Client: A tryptophan sits in a loop beside the strands that form this site. What holds a binder there? The target is a DUF6193 family natural product biosynthesis protein from Streptomyces.

Target sequence: MESIEEEAGSADESVAAKWADVLSCDPDLIDRAVPRTAYSHLSLRQFYPMVGHGVLFLRRSTRWPYARDVATAYPLFKGGYRVFRDSDRTELGEVDTVEEAYALIAAHLPDDCGRPSR

Starting binder, a 65-residue minibinder: SSLREKIRVMRKELRRILRRYGPENDEIRRQVYEVFAVVYDPNDLEAAEELFERLQEVVKEFKSQ

In silico complex, binder last:
Amino acid sequence: MESIEEEAGSADESVAAKWADVLSCDPDLIDRAVPRTAYSHLSLRQFYPMVGHGVLFLRRSTRWPYARDVATAYPLFKGGYRVFRDSDRTELGEVDTVEEAYALIAAHLPDDCGRPSR
Amino acid sequence: SSLREKIRVMRKELRRILRRYGPENDEIRRQVYEVFAVVYDPNDLEAAEELFERLQEVVKEFKSQ
């Protein structure tokens, strides 16, 4: 009789679990308005969220290589956000609010956007 | 492995660069934060080599400052 549990989750489970973690994370790690605003856009919920140094990154893959073609809202020293697509080093704009930043990100998604692939 | 150690050393150098130059330089913060957000599988040599190359590029760009 086997007693071995299945390995931890698939890519879809990892994305859903990661959003739950990011939405409830310590506000000292990131302004919670950032992931909450990102999550308010249905088109962004399918991407894998990653938080580092107060920045939310959205990835189309949970594994290397990341496409890096979903833009990131980088907080500016003096306030506001620089919205930048790292894959082709394109600045989409500088905006004053998180709402403006994620509207701009959602408007410039890659043509073949969808769930992160494995 | 020596590649994993090289990656660790490069990340340490990037933290030093970030601490020294980052507070008022949005471009330094952007590049360093992006490369730190890379998650790699230590068993995937191709991914690890590419990460190391990207780390080196960022360090090279800012170390001469």
């Amino acid at each position: 009789m086997e007693s071995i549990e299945e390995e931890a989750g698939s890519a879809d489970e990892s994305v859903a679990a990661k959003w739950a973690d990011v939405l409830s994370c310590d506000p000292d790690l990131i302004d919670r308005a950032v992931p909450r605003t990102a999550y308010s856009h249905l088109s962004l919920r399918q991407f894998y969220p990653m938080v580092g140094h107060g920045v939310l990154f959205l990835r189309r893959s949970t594994r290397w290589p990341y496409a890096r073609d979903v833009a990131t809202a980088y907080p500016l020293f003096k306030g506001g956000y620089r919205v930048f697509r790292d894959s082709d080093r394109t600045e989409l704009g500088e905006v004053d609010t998180v709402e403006e930043a994620y509207a701009l990100i959602a408007a410039h998604l890659p043509d073949d956007c969808g769930r992160p692939s494995r | 492995s020596s590649l994993r150690e090289k990656i660790r050393v490069m990340r340490k150098e990037l933290r030093r660069i970030l601490r020294r130059y980052g507070p008022e330089n949005d471009e330094i913060r952007r590049q360093v934060y992006e490369v730190f957000a890379v998650v790699y599988d230590p068993n995937d040599l191709e991914a690890a080599e590419e990460l190391f190359e990207r780390l080196q590029e960022v360090v090279k760009e800012f170390k001469s400052q």

Consultant: The binder's second helix lies across the strands, while its third meets that tryptophan, target Trp64. All structures and outcomes here are computed predictions, untested by experiment.

Client: What about D26E? In helix 2, Asp26 touches target Leu76 and hydrogen-bonds to the Phe77 backbone.

Consultant: Predicted affinity is much higher, making this the running best. The pose shifts: Glu26 forms a salt bridge with target Arg82, probably helped by its longer reach, and binder Tyr33 gains target Phe57 and Tyr74.

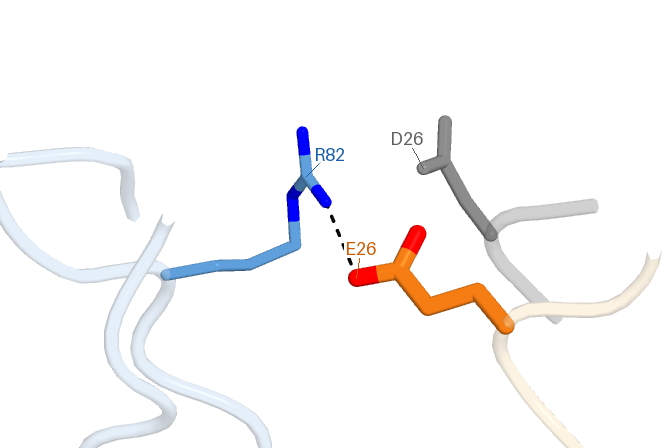
D26E near target Arg82, with the old side chain gray, the new one orange and target residues blue. These views use one predicted model apiece and draw its polar contacts as dashes; only those that persist from model to model count as bonds in the text.

Client: And A37N + L51N + R54E? Ala37 rests on target Met50, Val51 and Phe57; in helix 3, Leu51 meets target Trp64 and Arg54 lies near target Arg68.

Consultant: This candidate is a far poorer predicted binder, with no reliable placement. Polar asparagines may suit those hydrophobic contacts badly, though no mutation is isolated.

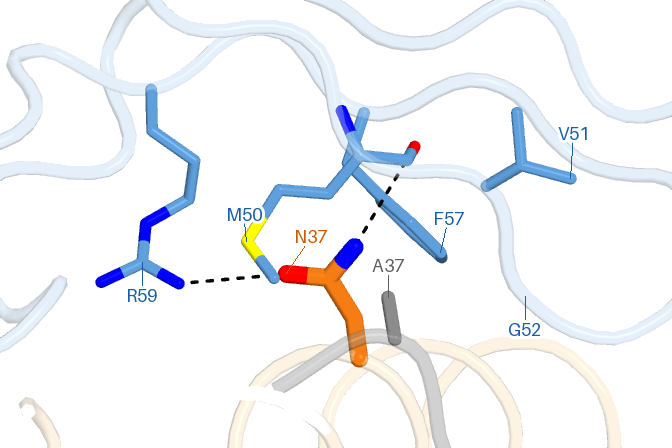
A37N with target Met50, Val51, Gly52, Phe57 and Arg59.

Client: E27L + A37V? Glu27 pairs with target Arg89, and Ala37 sits against the strands.

Consultant: Predicted affinity is much lower, and the binding position is uncertain. Leucine cannot keep the salt bridge, and branched valine may crowd alanine's space.

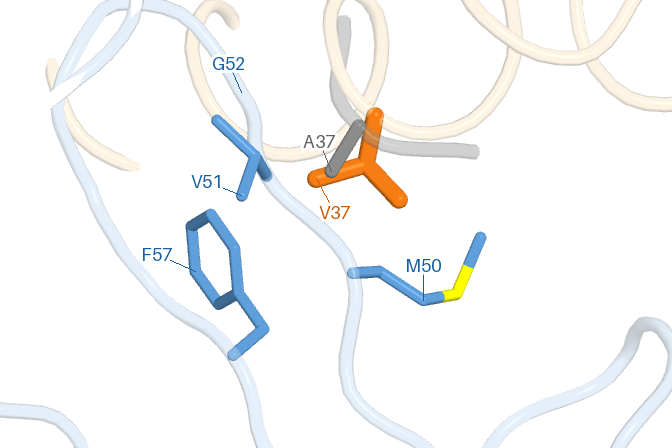
A37V with target Met50, Val51, Gly52 and Phe57.

Client: What does P23E do? Pro23, in helix 1, has no lasting target contact.

Consultant: It is predicted to be neutral and is not kept. Glu23 also finds no steady partner, though binder Asp41 now touches target Tyr48.

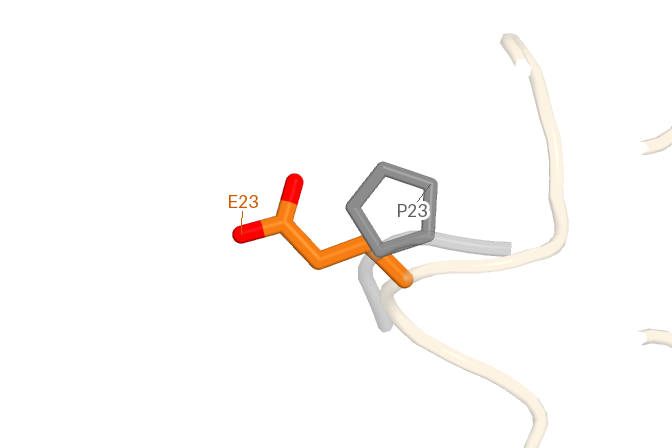
P23E, with no target residue close enough to draw.

Client: R30L + R54F? Arg30 lies against target Tyr74 and Phe84, and Arg54 near the like-charged target Arg68.

Consultant: The modelled interface deteriorates sharply, leaving no trustworthy pose. Leucine may be a poor substitute for arginine's long, charged side chain, but Phe54 could also be responsible.

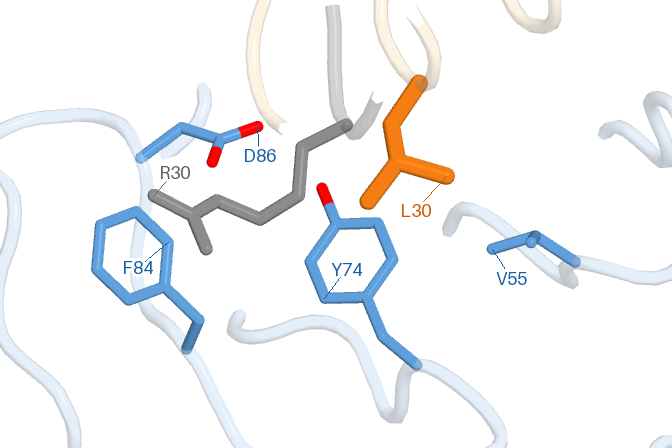
R30L with target Val55, Tyr74, Phe84 and Asp86.

Client: Y33R + A37F + V38L? Tyr33 covers target His53, Val55, Phe57 and Tyr74, Ala37 faces the strands, and Val38 touches target Met50.

Consultant: Together they are predicted to be strongly deleterious, with no dependable pose. Losing a broad aromatic contact and adding bulk at 37 are both plausible causes.

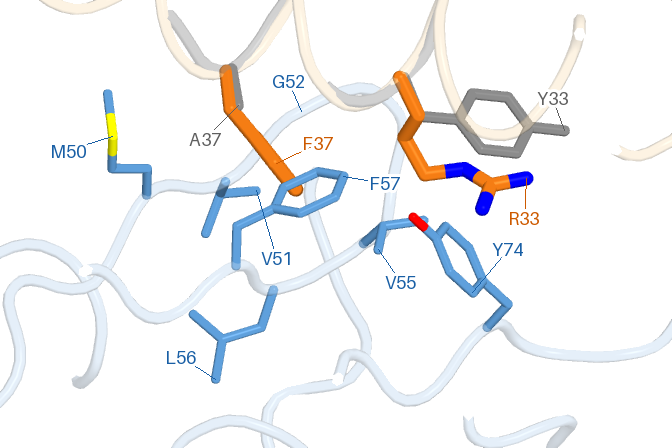
Y33R and A37F laid onto the earlier pose, with target residues including Met50, Val55, Phe57 and Tyr74.

Client: How about R30M + L51G? Arg30 contacts target Tyr74 and Phe84, and Leu51 target Trp64.

Consultant: Predicted affinity is far lower, and the placement is unresolved. Methionine lacks arginine's charge, while glycine removes a hydrophobic side chain and may loosen helix 3.

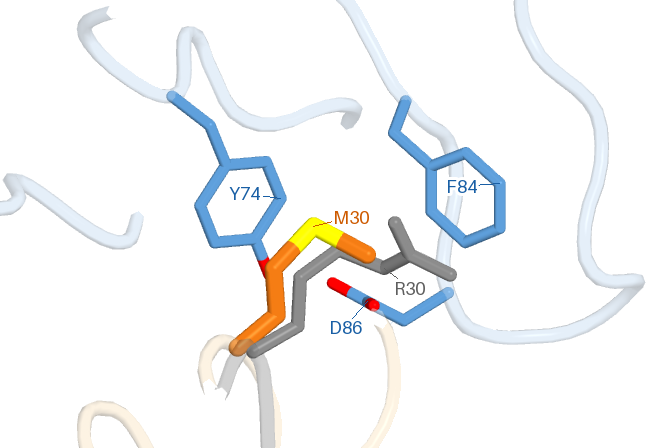
R30M laid onto the earlier pose, with target Tyr74, Phe84 and Asp86.

Client: R30V + A47F? Arg30 has those same aromatic partners, and Ala47, in helix 3, touches target Trp64 and Tyr66.

Consultant: The result is a much poorer predicted binder. In a shifted pose, Val30 meets target Arg68 and Asp86, and Phe47 target Arg63 and Trp64. Binder Glu26 trades target Arg82 for Arg89, so the size changes may displace the helices from their preferred position.

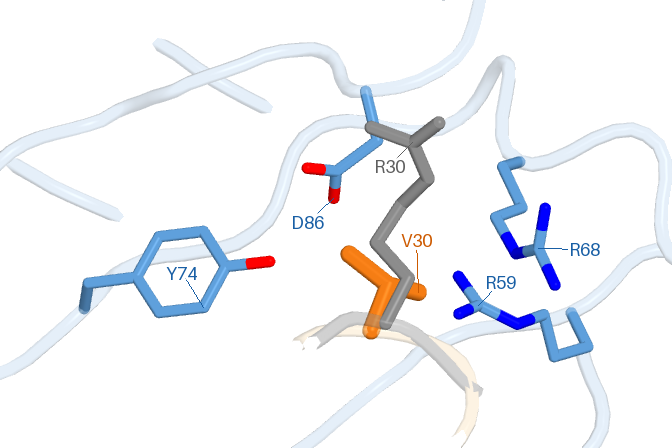
R30V with target Arg59, Arg68, Tyr74 and Asp86, the old binder laid onto the new pose.

Client: And V38W? Val38 rests on target Met50.

Consultant: The modelled interface deteriorates. Trp38 keeps Met50 and hydrogen-bonds to target Tyr66, but binder Asp44 loses its own bond to that tyrosine. The large ring may simply displace existing contacts.

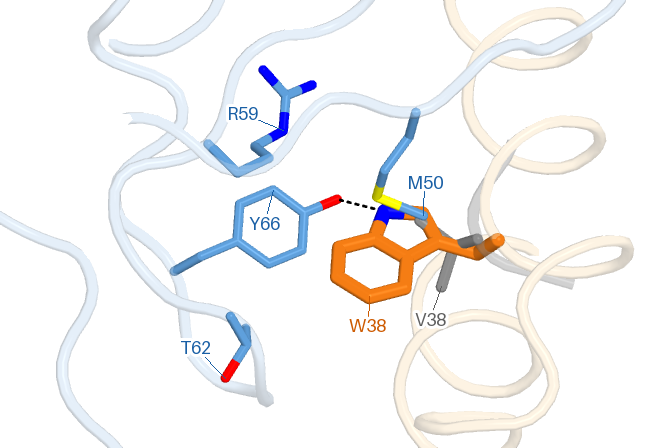
V38W with target Met50, Arg59, Thr62 and Tyr66.

Client: P23E + V38L + A47G? Pro23 has no steady partner, Val38 meets target Met50, and Ala47 target Trp64 and Tyr66.

Consultant: Predicted affinity is much higher, and all three mutations enter the running best. Glu23 and binder Arg29 touch target Phe77, Leu38 reaches target Trp64 and Tyr66, and Gly47 only grazes Trp64. Glycine may make room for leucine against the loop. P23E alone was neutral, so the other two, or the combination, probably matter.

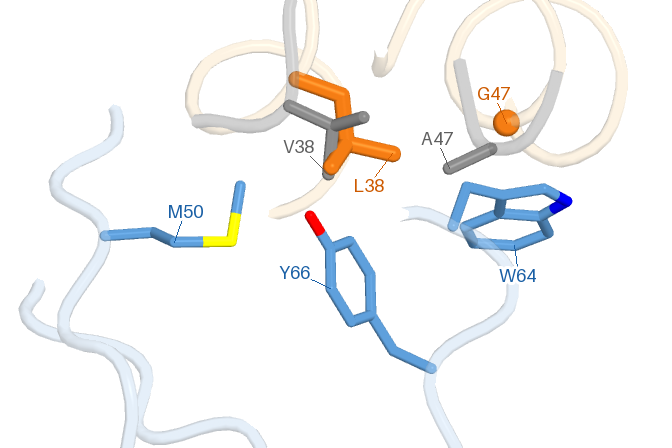
V38L and A47G with target Met50, Trp64 and Tyr66.

Client: E26P + G47W? Glu26 pairs with target Arg82, and Gly47 skims target Trp64.

Consultant: For this pair, the modelled interface deteriorates greatly. Pro26 has no steady contact. Trp47 spreads over target Tyr48, Met50 and the loop around Trp64, but the pose shifts and contacts with target Phe77 disappear. The added surface apparently cannot offset those losses.

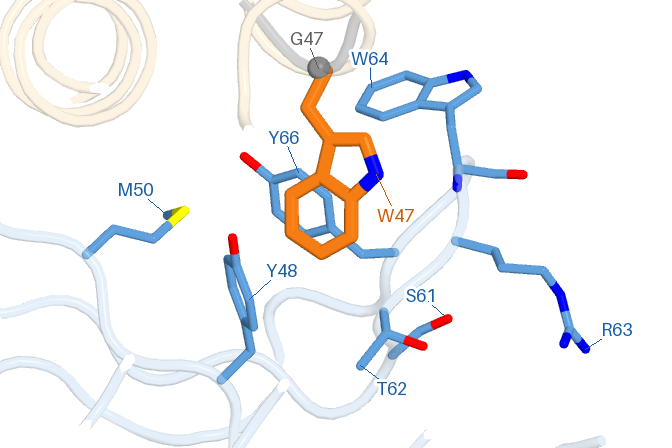
G47W with target residues including Tyr48, Met50, Trp64 and Tyr66, the old binder laid onto the new pose.

Client: What of E26D + G47A, at the same contacts with target Arg82 and Trp64?

Consultant: Restoring these starting residues is predicted to be strongly deleterious. Asp26 keeps the salt bridge but no longer packs against Arg82. Ala47 touches Trp64, while binder Leu38 loses it, and the target Phe77 contacts go too. Shorter reach at 26 and crowding at 47 could both contribute.

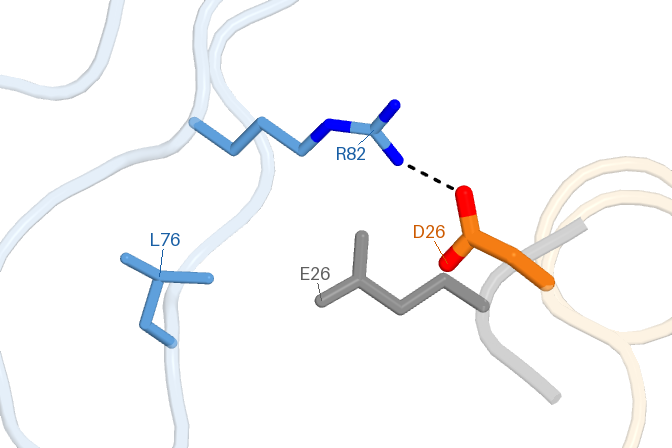
E26D with target Leu76 and Arg82.

Client: L18F + Q31L? Leu18, in helix 1, touches target His53; Gln31, in helix 2, has no steady partner.

Consultant: This is a better predicted binder and becomes the running best. Phe18 stays on His53, and Leu31 brushes target Arg68. An aromatic ring may suit histidine better, though neither mutation is isolated.

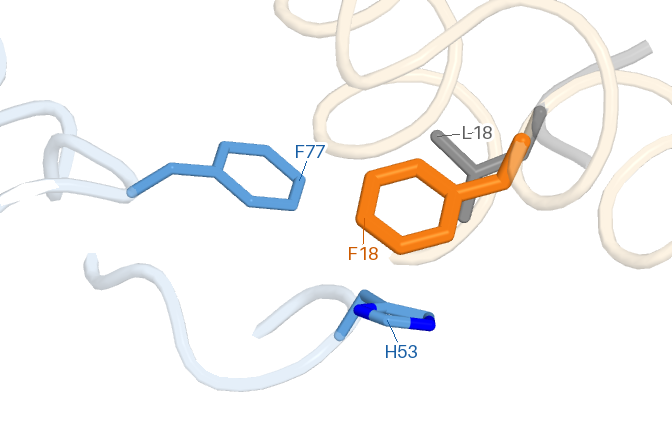
L18F with target His53 and Phe77.

Client: L45F? Leu45, in helix 3, makes no regular target contact.

Consultant: Predicted affinity is essentially unchanged, probably because Phe45 also stays off the interface. The running best stands.

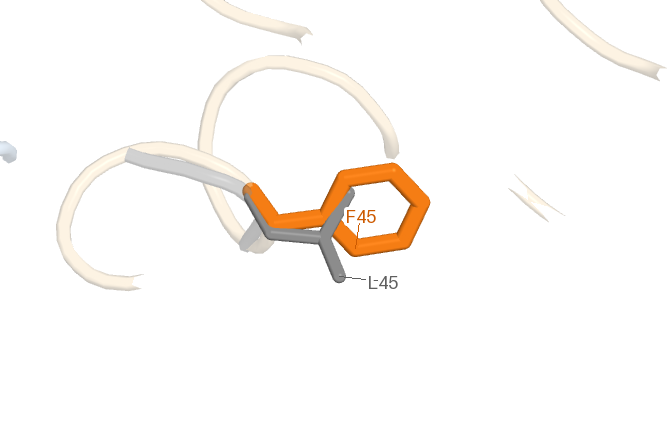
L45F, with no target residue near enough to show.

Client: V32A + F36L? Val32 has no steady target contact, while Phe36 covers target Gly52 and His53.

Consultant: Predicted affinity is lower. Ala32 finds no partner, and Leu36 keeps His53 but loses Gly52, perhaps covering this spot less well than a flat ring.

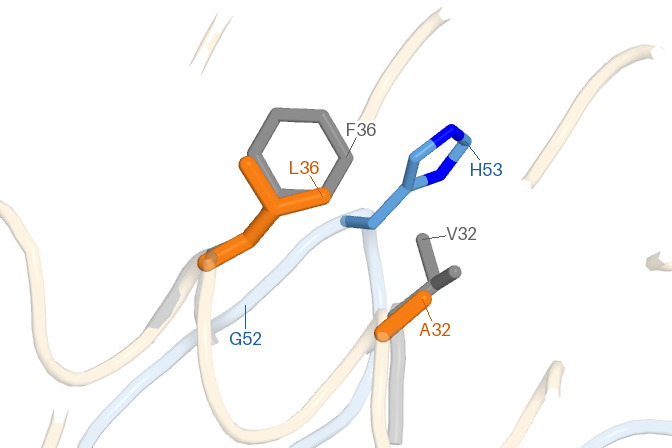
V32A and F36L with target Gly52 and His53.

Client: And K6R + F36L + Q56L? Of the old residues, only Phe36 consistently meets the target, at Gly52 and His53.

Consultant: The candidate is a poorer predicted binder. Arg6 and Leu56 make no steady contact, and Leu36 again loses Gly52. That shared loss points to F36L, without proving it.

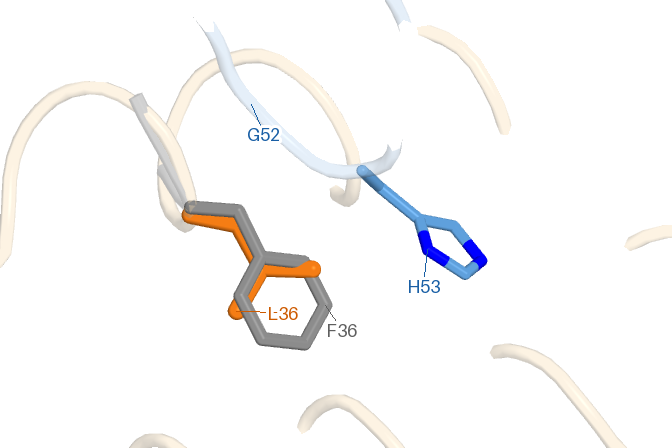
F36L with target Gly52 and His53.

Client: Which design comes out best overall?

Consultant: The one carrying L18F + P23E + D26E + Q31L + V38L + A47G. Its modelled interface is confident, and its predicted affinity is much higher than the starting binder's.

Final sequence: SSLREKIRVMRKELRRIFRRYGEENEEIRRLVYEVFALVYDPNDLEGAEELFERLQEVVKEFKSQ

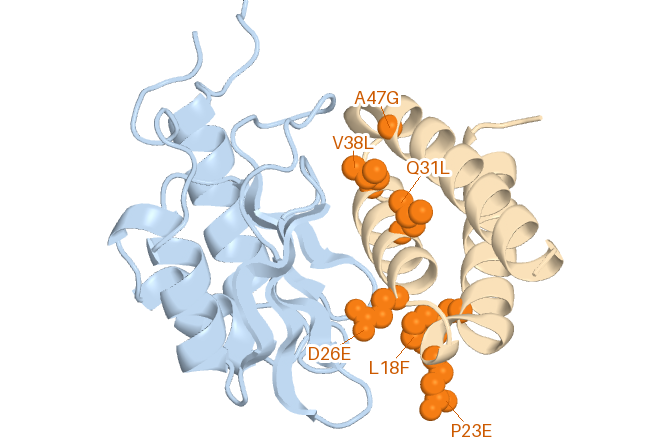
The final complex, with the target pale blue, the binder pale orange and side chains that differ from the start as orange spheres.

Client: So what does this target want?

Consultant: The predictions favor binder aromatics at 18, 33 and 36 around target His53, with small Ala37 against target Phe57. Binder Glu26, Glu27 and Glu34 pair with target arginines, Glu26 having the clearest support. Binder Arg30 lies on target Tyr74 and Phe84 and pairs with Asp86. At target Trp64, the favored arrangement is binder leucines at 38 and 51 with glycine at 47.

The predictions argue against tryptophan at 38. They also disfavor bulk at 37 or 47, shorter side chains at 26, uncharged replacements at 30 and leucine at 36, though much of that evidence comes from combined mutations.